# Tuning a minibinder against dihydroneopterin triphosphate diphosphatase

The starting design was a 68-residue helical minibinder, seated against a loop-rich face of dihydroneopterin triphosphate diphosphatase from Gammaproteobacteria. Every structure here was modelled, and every binding outcome is a prediction rather than a measurement.

Target: MRHRQPVSVLVLVYATCGNVLLLKRHKPFAFWQSVTGSLEADEDHENAARRELVEETGLTTEGELYFSGNRRVFDIDPRWRHRYAPSVTQNTEFEWRYRLDRSLAVQIDSREHLGYCWMPLAQAIDTAWSWTNKDALRDLRVEV

Starting binder: QESELALRFFEQLPSEYRQQFKEIYGRVGDLEEAARQVAKALGVEEDEDIEAFVASAAEGYAAWLRKQ

Computed backbone of the complex, before any changes:
């Protein structure tokens, strides 16, 4: 099996009313996050963002998927390397957004997530686990 | 570097779990034991994930204390 690129997408799913979707991840432990996932081999970023969005929420044509222009690099903590591909020390995360006219019910992948919640953007910033997710949400707030 | 990553890990924990960690540590005086109890409360299931959580949270809280 070929090793995956140390590249991922983060998809901020939001409604124009100001609500943001967060998913409650099951493993390694329960925490809230936006749609996210690593690129597969030879996959372009838009395909990855679309694929992860569909897999994690079931949303397909209800809204508009677009690239924000933002990317972030984070270091992989050696203590957590068992959760990542061998020899990966950094990951580059590309920020995508999925805009909806309103909050919608979503269909989560129960193997990965325990549930979902729509919440105001400010609350989502406080609730999201990772600093990159928080920064991406802060950037969204500045633009809306 | 590892200490900086651990500090970030601790600071990313929801505030109720950070508070729980501090309370448990105050009672037992052992960083790793406090981290194990918080891991259990967060629902960490796999042994490797538990050990990773414990290592990050214990070092993270120690680093946080040094900054206070």
């Amino acid at each position: 099996m070929r090793h995956r690129q140390p590249v991922s997408v983060l998809v901020l799913v939001y409604a124009t009313c100001g609500n943001v979707l967060l998913l409650k991840r099951h493993k390694p432990f329960a925490f809230w996050q936006s749609v996210t996932g690593s690129l597969e081999a030879d996959e372009d970023h838009e395909n990855a963002a679309r694929r992860e969005l569909v897999e994690e929420t079931g949303l397909t044509t209800e809204g508009e998927l677009y690239f924000s222009g933002n990317r972030r690099v984070f270091d992989i903590d050696p203590r957590w390397r068992h959760r990542y591909a061998p020899s990966v020390t950094q990951n580059t995360e590309f920020e995508w957004r999925y805009r909806l006219d309103r909050s919608l019910a979503v269909q989560i992948d129960s193997r990965e997530h325990l549930g979902y919640c729509w919440m105001p953007l400010a609350q989502a910033i406080d609730t999201a686990w990772s600093w990159t997710n928080k920064d991406a949400l802060r950037d969204l707030r500045v633009e809306v | 570097q590892e200490s900086e990553l651990a500090l970030r890990f601790f600071e990313q924990l929801p505030s109720e779990y950070r508070q729980q960690f501090k309370e448990i540590y105050g009672r037992v005086g052992d960083l790793e034991e406090a981290a194990r109890q918080v891991a259990k409360a967060l629902g960490v299931e796999e042994d490797e994930d538990i050990e990773a959580f414990v290592a990050s949270a214990a070092e993270g809280y120690a680093a946080w204390l040094r900054k206070q």

The binder's first helix laid F9 against the target's F29, W80 and W129. Its fourth helix brought F53 to the same aromatic patch and ran past the target's R79, H82 and R83. From the third helix, L42 made a backbone hydrogen bond with target A30. Each mutant was built on the best design so far, called the working design.

## 1. Q12->S + A52->F + A55->S

Binder Q12 touched target W129 and hydrogen-bonded to the backbone of target W131. In the fourth helix, A52 met target W80 and A55 met target R79. For these swaps, predicted binding was far lower, and no reliable pose emerged. Phenylalanine may have been too bulky at 52, though the combination left the cause uncertain.

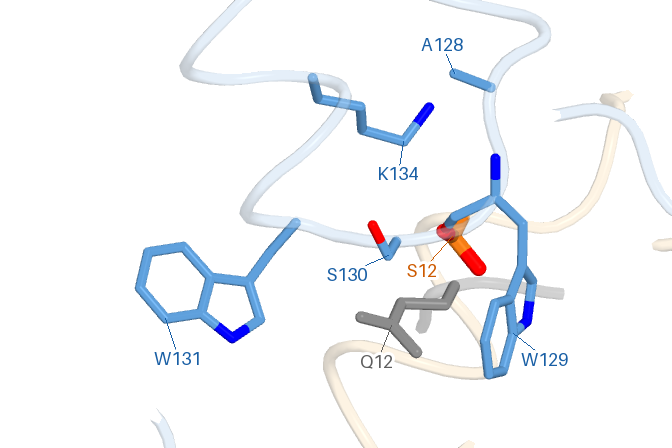
Q12->S beside target A128, W129, S130, W131 and K134, with the old side chain gray, the new one orange and the target's residues blue. The close-ups each come from a single predicted structure, whose polar contacts are dashed; the description keeps to bonds found in a majority of the models.

## 2. R8->Q + L13->M

R8 in the first helix rested on target W131, and L13 in the following loop on target W129. The pair likely favored complex formation and became the working design. Q8 added a hydrogen bond to target W131, while P14 joined M13 on target W129. This closer fit may have outweighed a lost salt bridge between E46 and target K27.

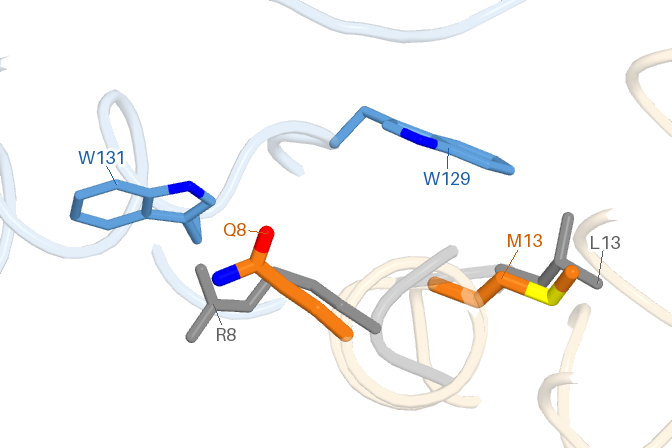
R8->Q + L13->M beside target W129 and W131.

## 3. E2->R + Q12->S + A55->S

E2 touched target P78 and bonded through its backbone to target R79, which A55 also met. Q12 spanned target W129, S130, W131 and K134. Relative to the working design, these swaps were predicted to disfavor complex formation. R2 placed positive charge beside target R79, and S12 lacked the bond to target W131. Either could have hurt, despite a new salt bridge from E59 to target R79.

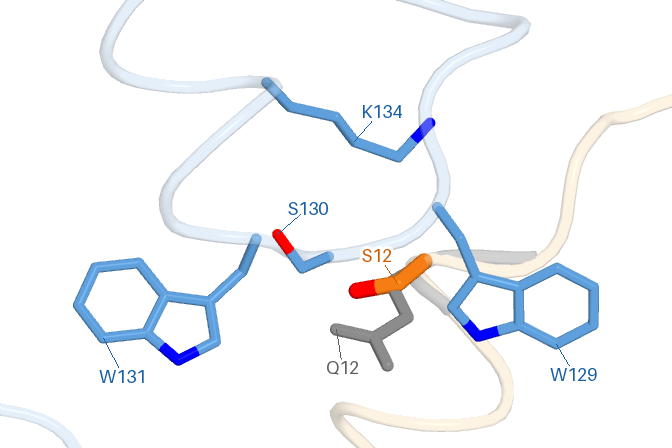
Q12->S beside target W129, S130, W131 and K134.

## 4. E2->L

E2 sat at the start of the first helix, against target P78. For this swap, predicted binding was higher, and it was carried forward. Leucine kept the backbone bond to target R79 and now leaned on that residue too. A nonpolar side chain probably suited the proline ring and the arginine's hydrocarbon stem.

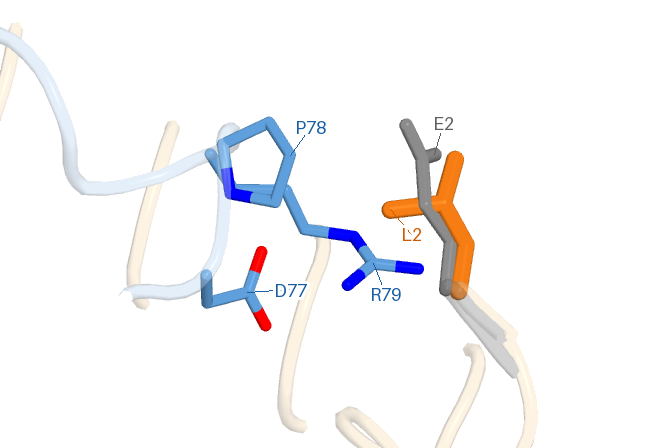
E2->L beside target D77, P78 and R79.

## 5. Q12->Y

Q12 lay on target W129 and S130 and hydrogen-bonded with target W131 and K134. Tyrosine was predicted to strongly disfavor complex formation. It touched target W131 and K134 but made neither bond, and the bonds from Q8 to target W131 and S15 to target D126 vanished. In this background, the ring apparently unsettled its neighbors.

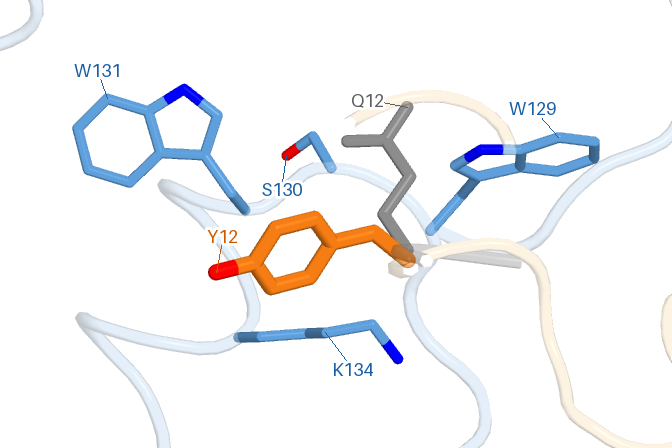
Q12->Y beside target W129, S130, W131 and K134.

## 6. F53->W + S56->Q

F53 nestled among target F29, W80 and W129, while S56, a helical turn away, hydrogen-bonded to target W80. Against the working design, the pair seemed in the model to sharply disfavor the complex. No dependable pose was found. Both side chains grew, so crowding was a plausible cause.

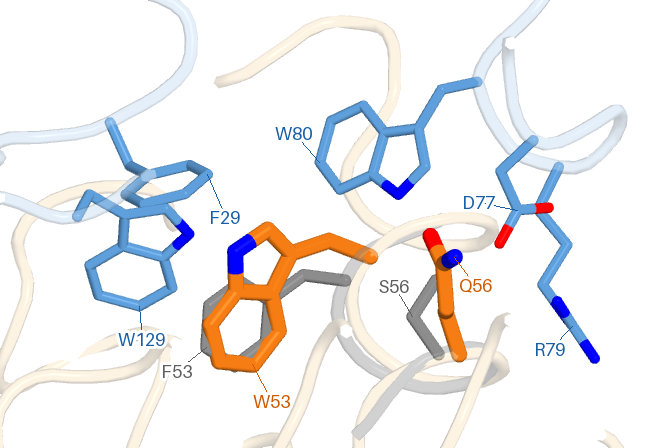
F53->W + S56->Q laid onto the earlier pose, with target F29, D77, R79, W80 and W129.

## 7. L5->P + F53->L

L5 leaned on target D77, and F53 on the aromatic patch. For this pair, computed binding was much lower, with no settled placement. Proline may have disrupted the first helix, and leucine may have covered the target's rings less well than phenylalanine.

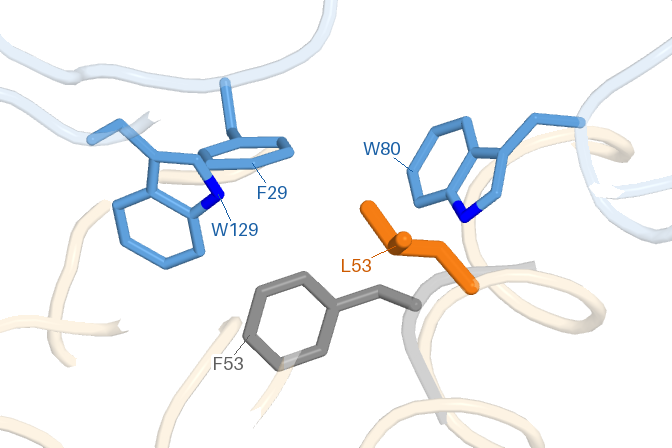
F53->L laid onto the earlier pose, with target F29, W80 and W129.

## 8. L2->P + V44->A + F53->L

L2 covered target P78 and R79, while loop residue V44 shared target F29 with F53. These swaps likely disfavored complex formation heavily, and the binder's position became uncertain. Sharing F53->L with the previous mutant cast suspicion on that swap, but it was never tested alone.

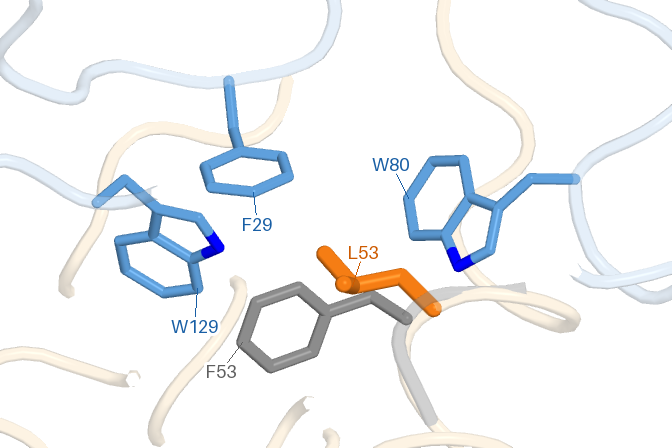
F53->L overlaid on the earlier pose, near target F29, W80 and W129.

## 9. D49->Q + A55->E

In the fourth helix, D49 touched target P28, hydrogen-bonded to target H82 and formed a salt bridge with target R83. A55 met target R79. Relative to the working design, the modelled complex was far less favored and had no trustworthy pose. Losing the charge at 49 or crowding 55 could have been responsible.

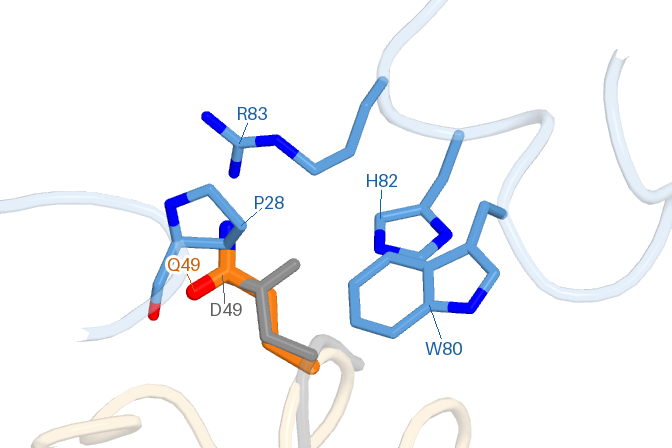
D49->Q laid onto the earlier pose, with target P28, W80, H82 and R83.

## 10. E59->L

E59, further along the fourth helix, only grazed target R79. For this swap, predicted binding fell steeply, and no clear pose remained. So faint a contact did not explain the drop, although longer-range attraction to the arginine may have mattered.

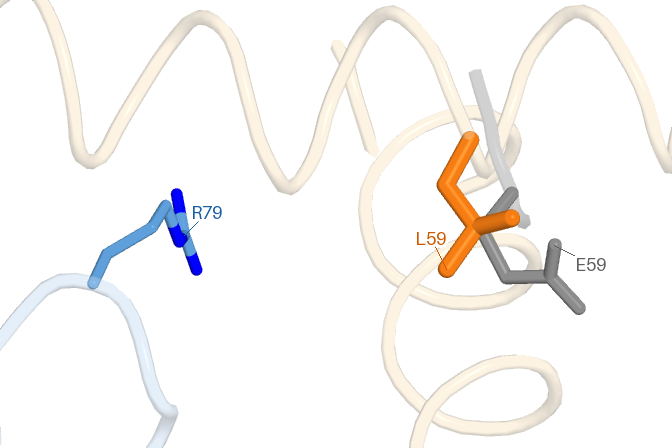
E59->L beside target R79.

## 11. G26->E + V44->A + A55->S

G26 in the second helix had no lasting target contact, V44 touched target F29, and A55 touched target R79. The trio likely favored complex formation and became the working design.

E26 stayed off the interface, A44 brushed target P28 and F29, and S55 remained on target R79. E59 gained a salt bridge to that arginine, while D49 lost its bonds to target H82 and R83. The new bridge may have helped, as may replacing a flexible glycine within a helix.

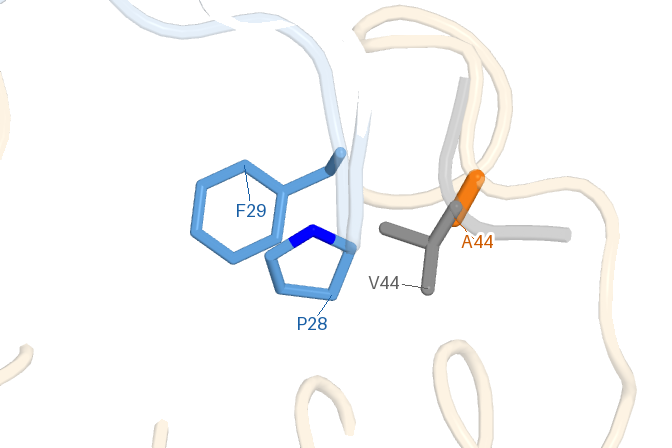
V44->A beside target P28 and F29.

## 12. A52->L

A52 was tucked against target R79 and W80. Compared with the working design, leucine was predicted to disfavor the complex by a wide margin. It touched the same residues, but L2 lost its hold on target R79 and F53 lost target W80. The extra bulk probably wedged the surfaces apart, which would also fit mutant 1.

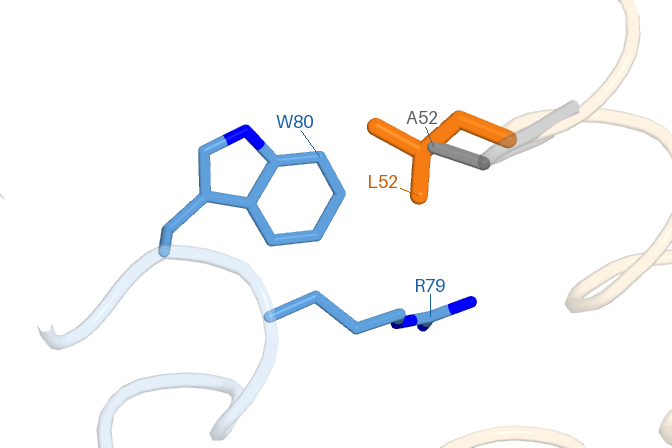
A52->L beside target R79 and W80.

## 13. Q12->Y + Y17->T + A41->E

Q12 still bonded with target W131 and K134. Neither Y17 in the second helix nor A41 in the third held a consistent target contact. For this combination, predicted binding was higher, and all three swaps were kept.

Y12 lay against target W129, W131 and K134 and preserved the backbone bond to the lysine. T17 reached target W129, and F9 gained a backbone bond to it, though Q8 let go of target W131. E41 stayed clear of the target. Since tyrosine alone had fared badly in mutant 5, its value apparently depended on its surroundings, perhaps including the smaller residue at 17.

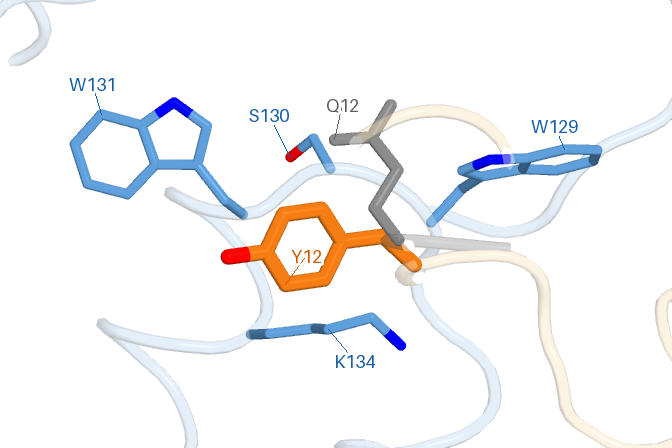
Q12->Y near target W129, S130, W131 and K134.

## 14. Y12->H + L42->W + E59->A

Y12 covered target W129, W131 and K134, L42 touched target F29 and W129, and E59 paired with target R79. These swaps likely disfavored complex formation severely, leaving no convincing pose. Removing the charge at 59 or overfilling 42 could account for this, and a cost from histidine could not be excluded.

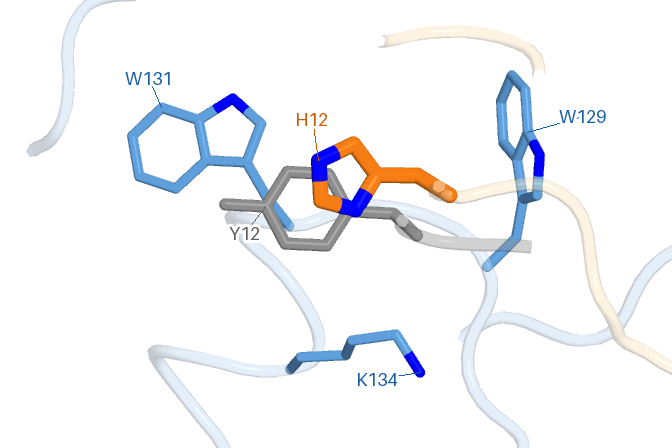
Y12->H beside target W129, W131 and K134.

## 15. L2->R + Y12->S + D30->S

L2 rested on target P78 and R79, and Y12 on target W129, W131 and K134. The binder's loop residue D30 was off the interface. Relative to the working design, predicted complex formation seemed about unchanged, and the swaps were not kept.

R2 again put like charges together. However, S12 hydrogen-bonded to the backbone of target W129 and Q8 regained its bond to target W131, so gains and losses may have cancelled.

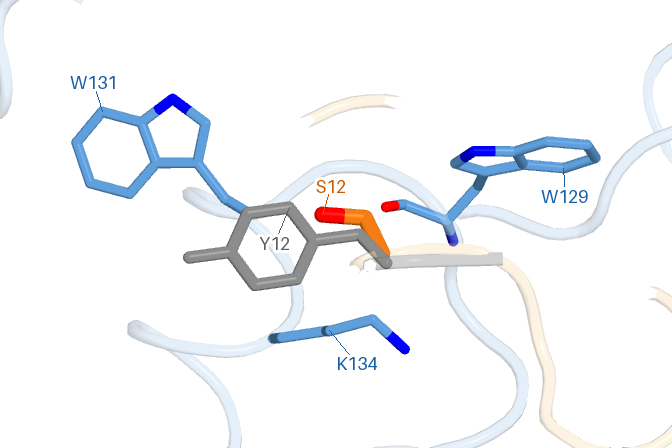
Y12->S beside target W129, W131 and K134.

## 16. E59->L

By now E59 held a salt bridge with target R79. For this swap, predicted binding was far lower. L59 found no stable partner, and L2 came away from target P78 and R79. Together with mutant 10, this suggested that the negative charge helped hold the binder against that loop.

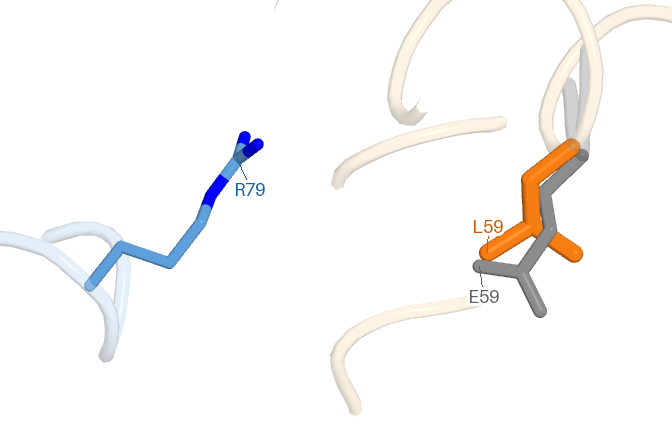
E59->L near target R79.

## The resulting design

Mutant 13 was the best overall, with a confidently modelled interface and far better predicted binding than the start. It carried E2->L + R8->Q + Q12->Y + L13->M + Y17->T + G26->E + A41->E + V44->A + A55->S.

Final binder: QLSELALQFFEYMPSETRQQFKEIYERVGDLEEAARQVAKELGAEEDEDIEAFVSSAAEGYAAWLRKQ

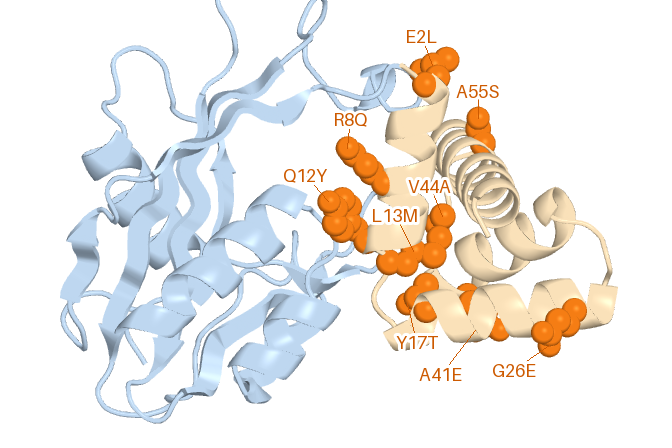
The final complex, with the target pale blue, the binder pale orange and side chains that differ from the start as orange spheres.

## What this target wants

The predictions favored nonpolar cover for the target's F29, W80 and W129, supplied by binder F9, L42 and F53, with M13, P14 and T17 around the edge. At the target's P78 and R79, they favored leucine at binder position 2 and a negative charge at 59, both supported by single swaps.

Along the fourth helix, the favored designs kept small side chains at 52, 55 and 56, and aspartate at 49 near target H82 and R83. Of these positions, only 52 was tested alone. Position 12 depended on context, with tyrosine favored only alongside other changes.

The predictions argued most clearly against bulk at 52 and losing the glutamate at 59. Combined swaps also warned, less firmly, against replacing F53 or putting proline in the first helix.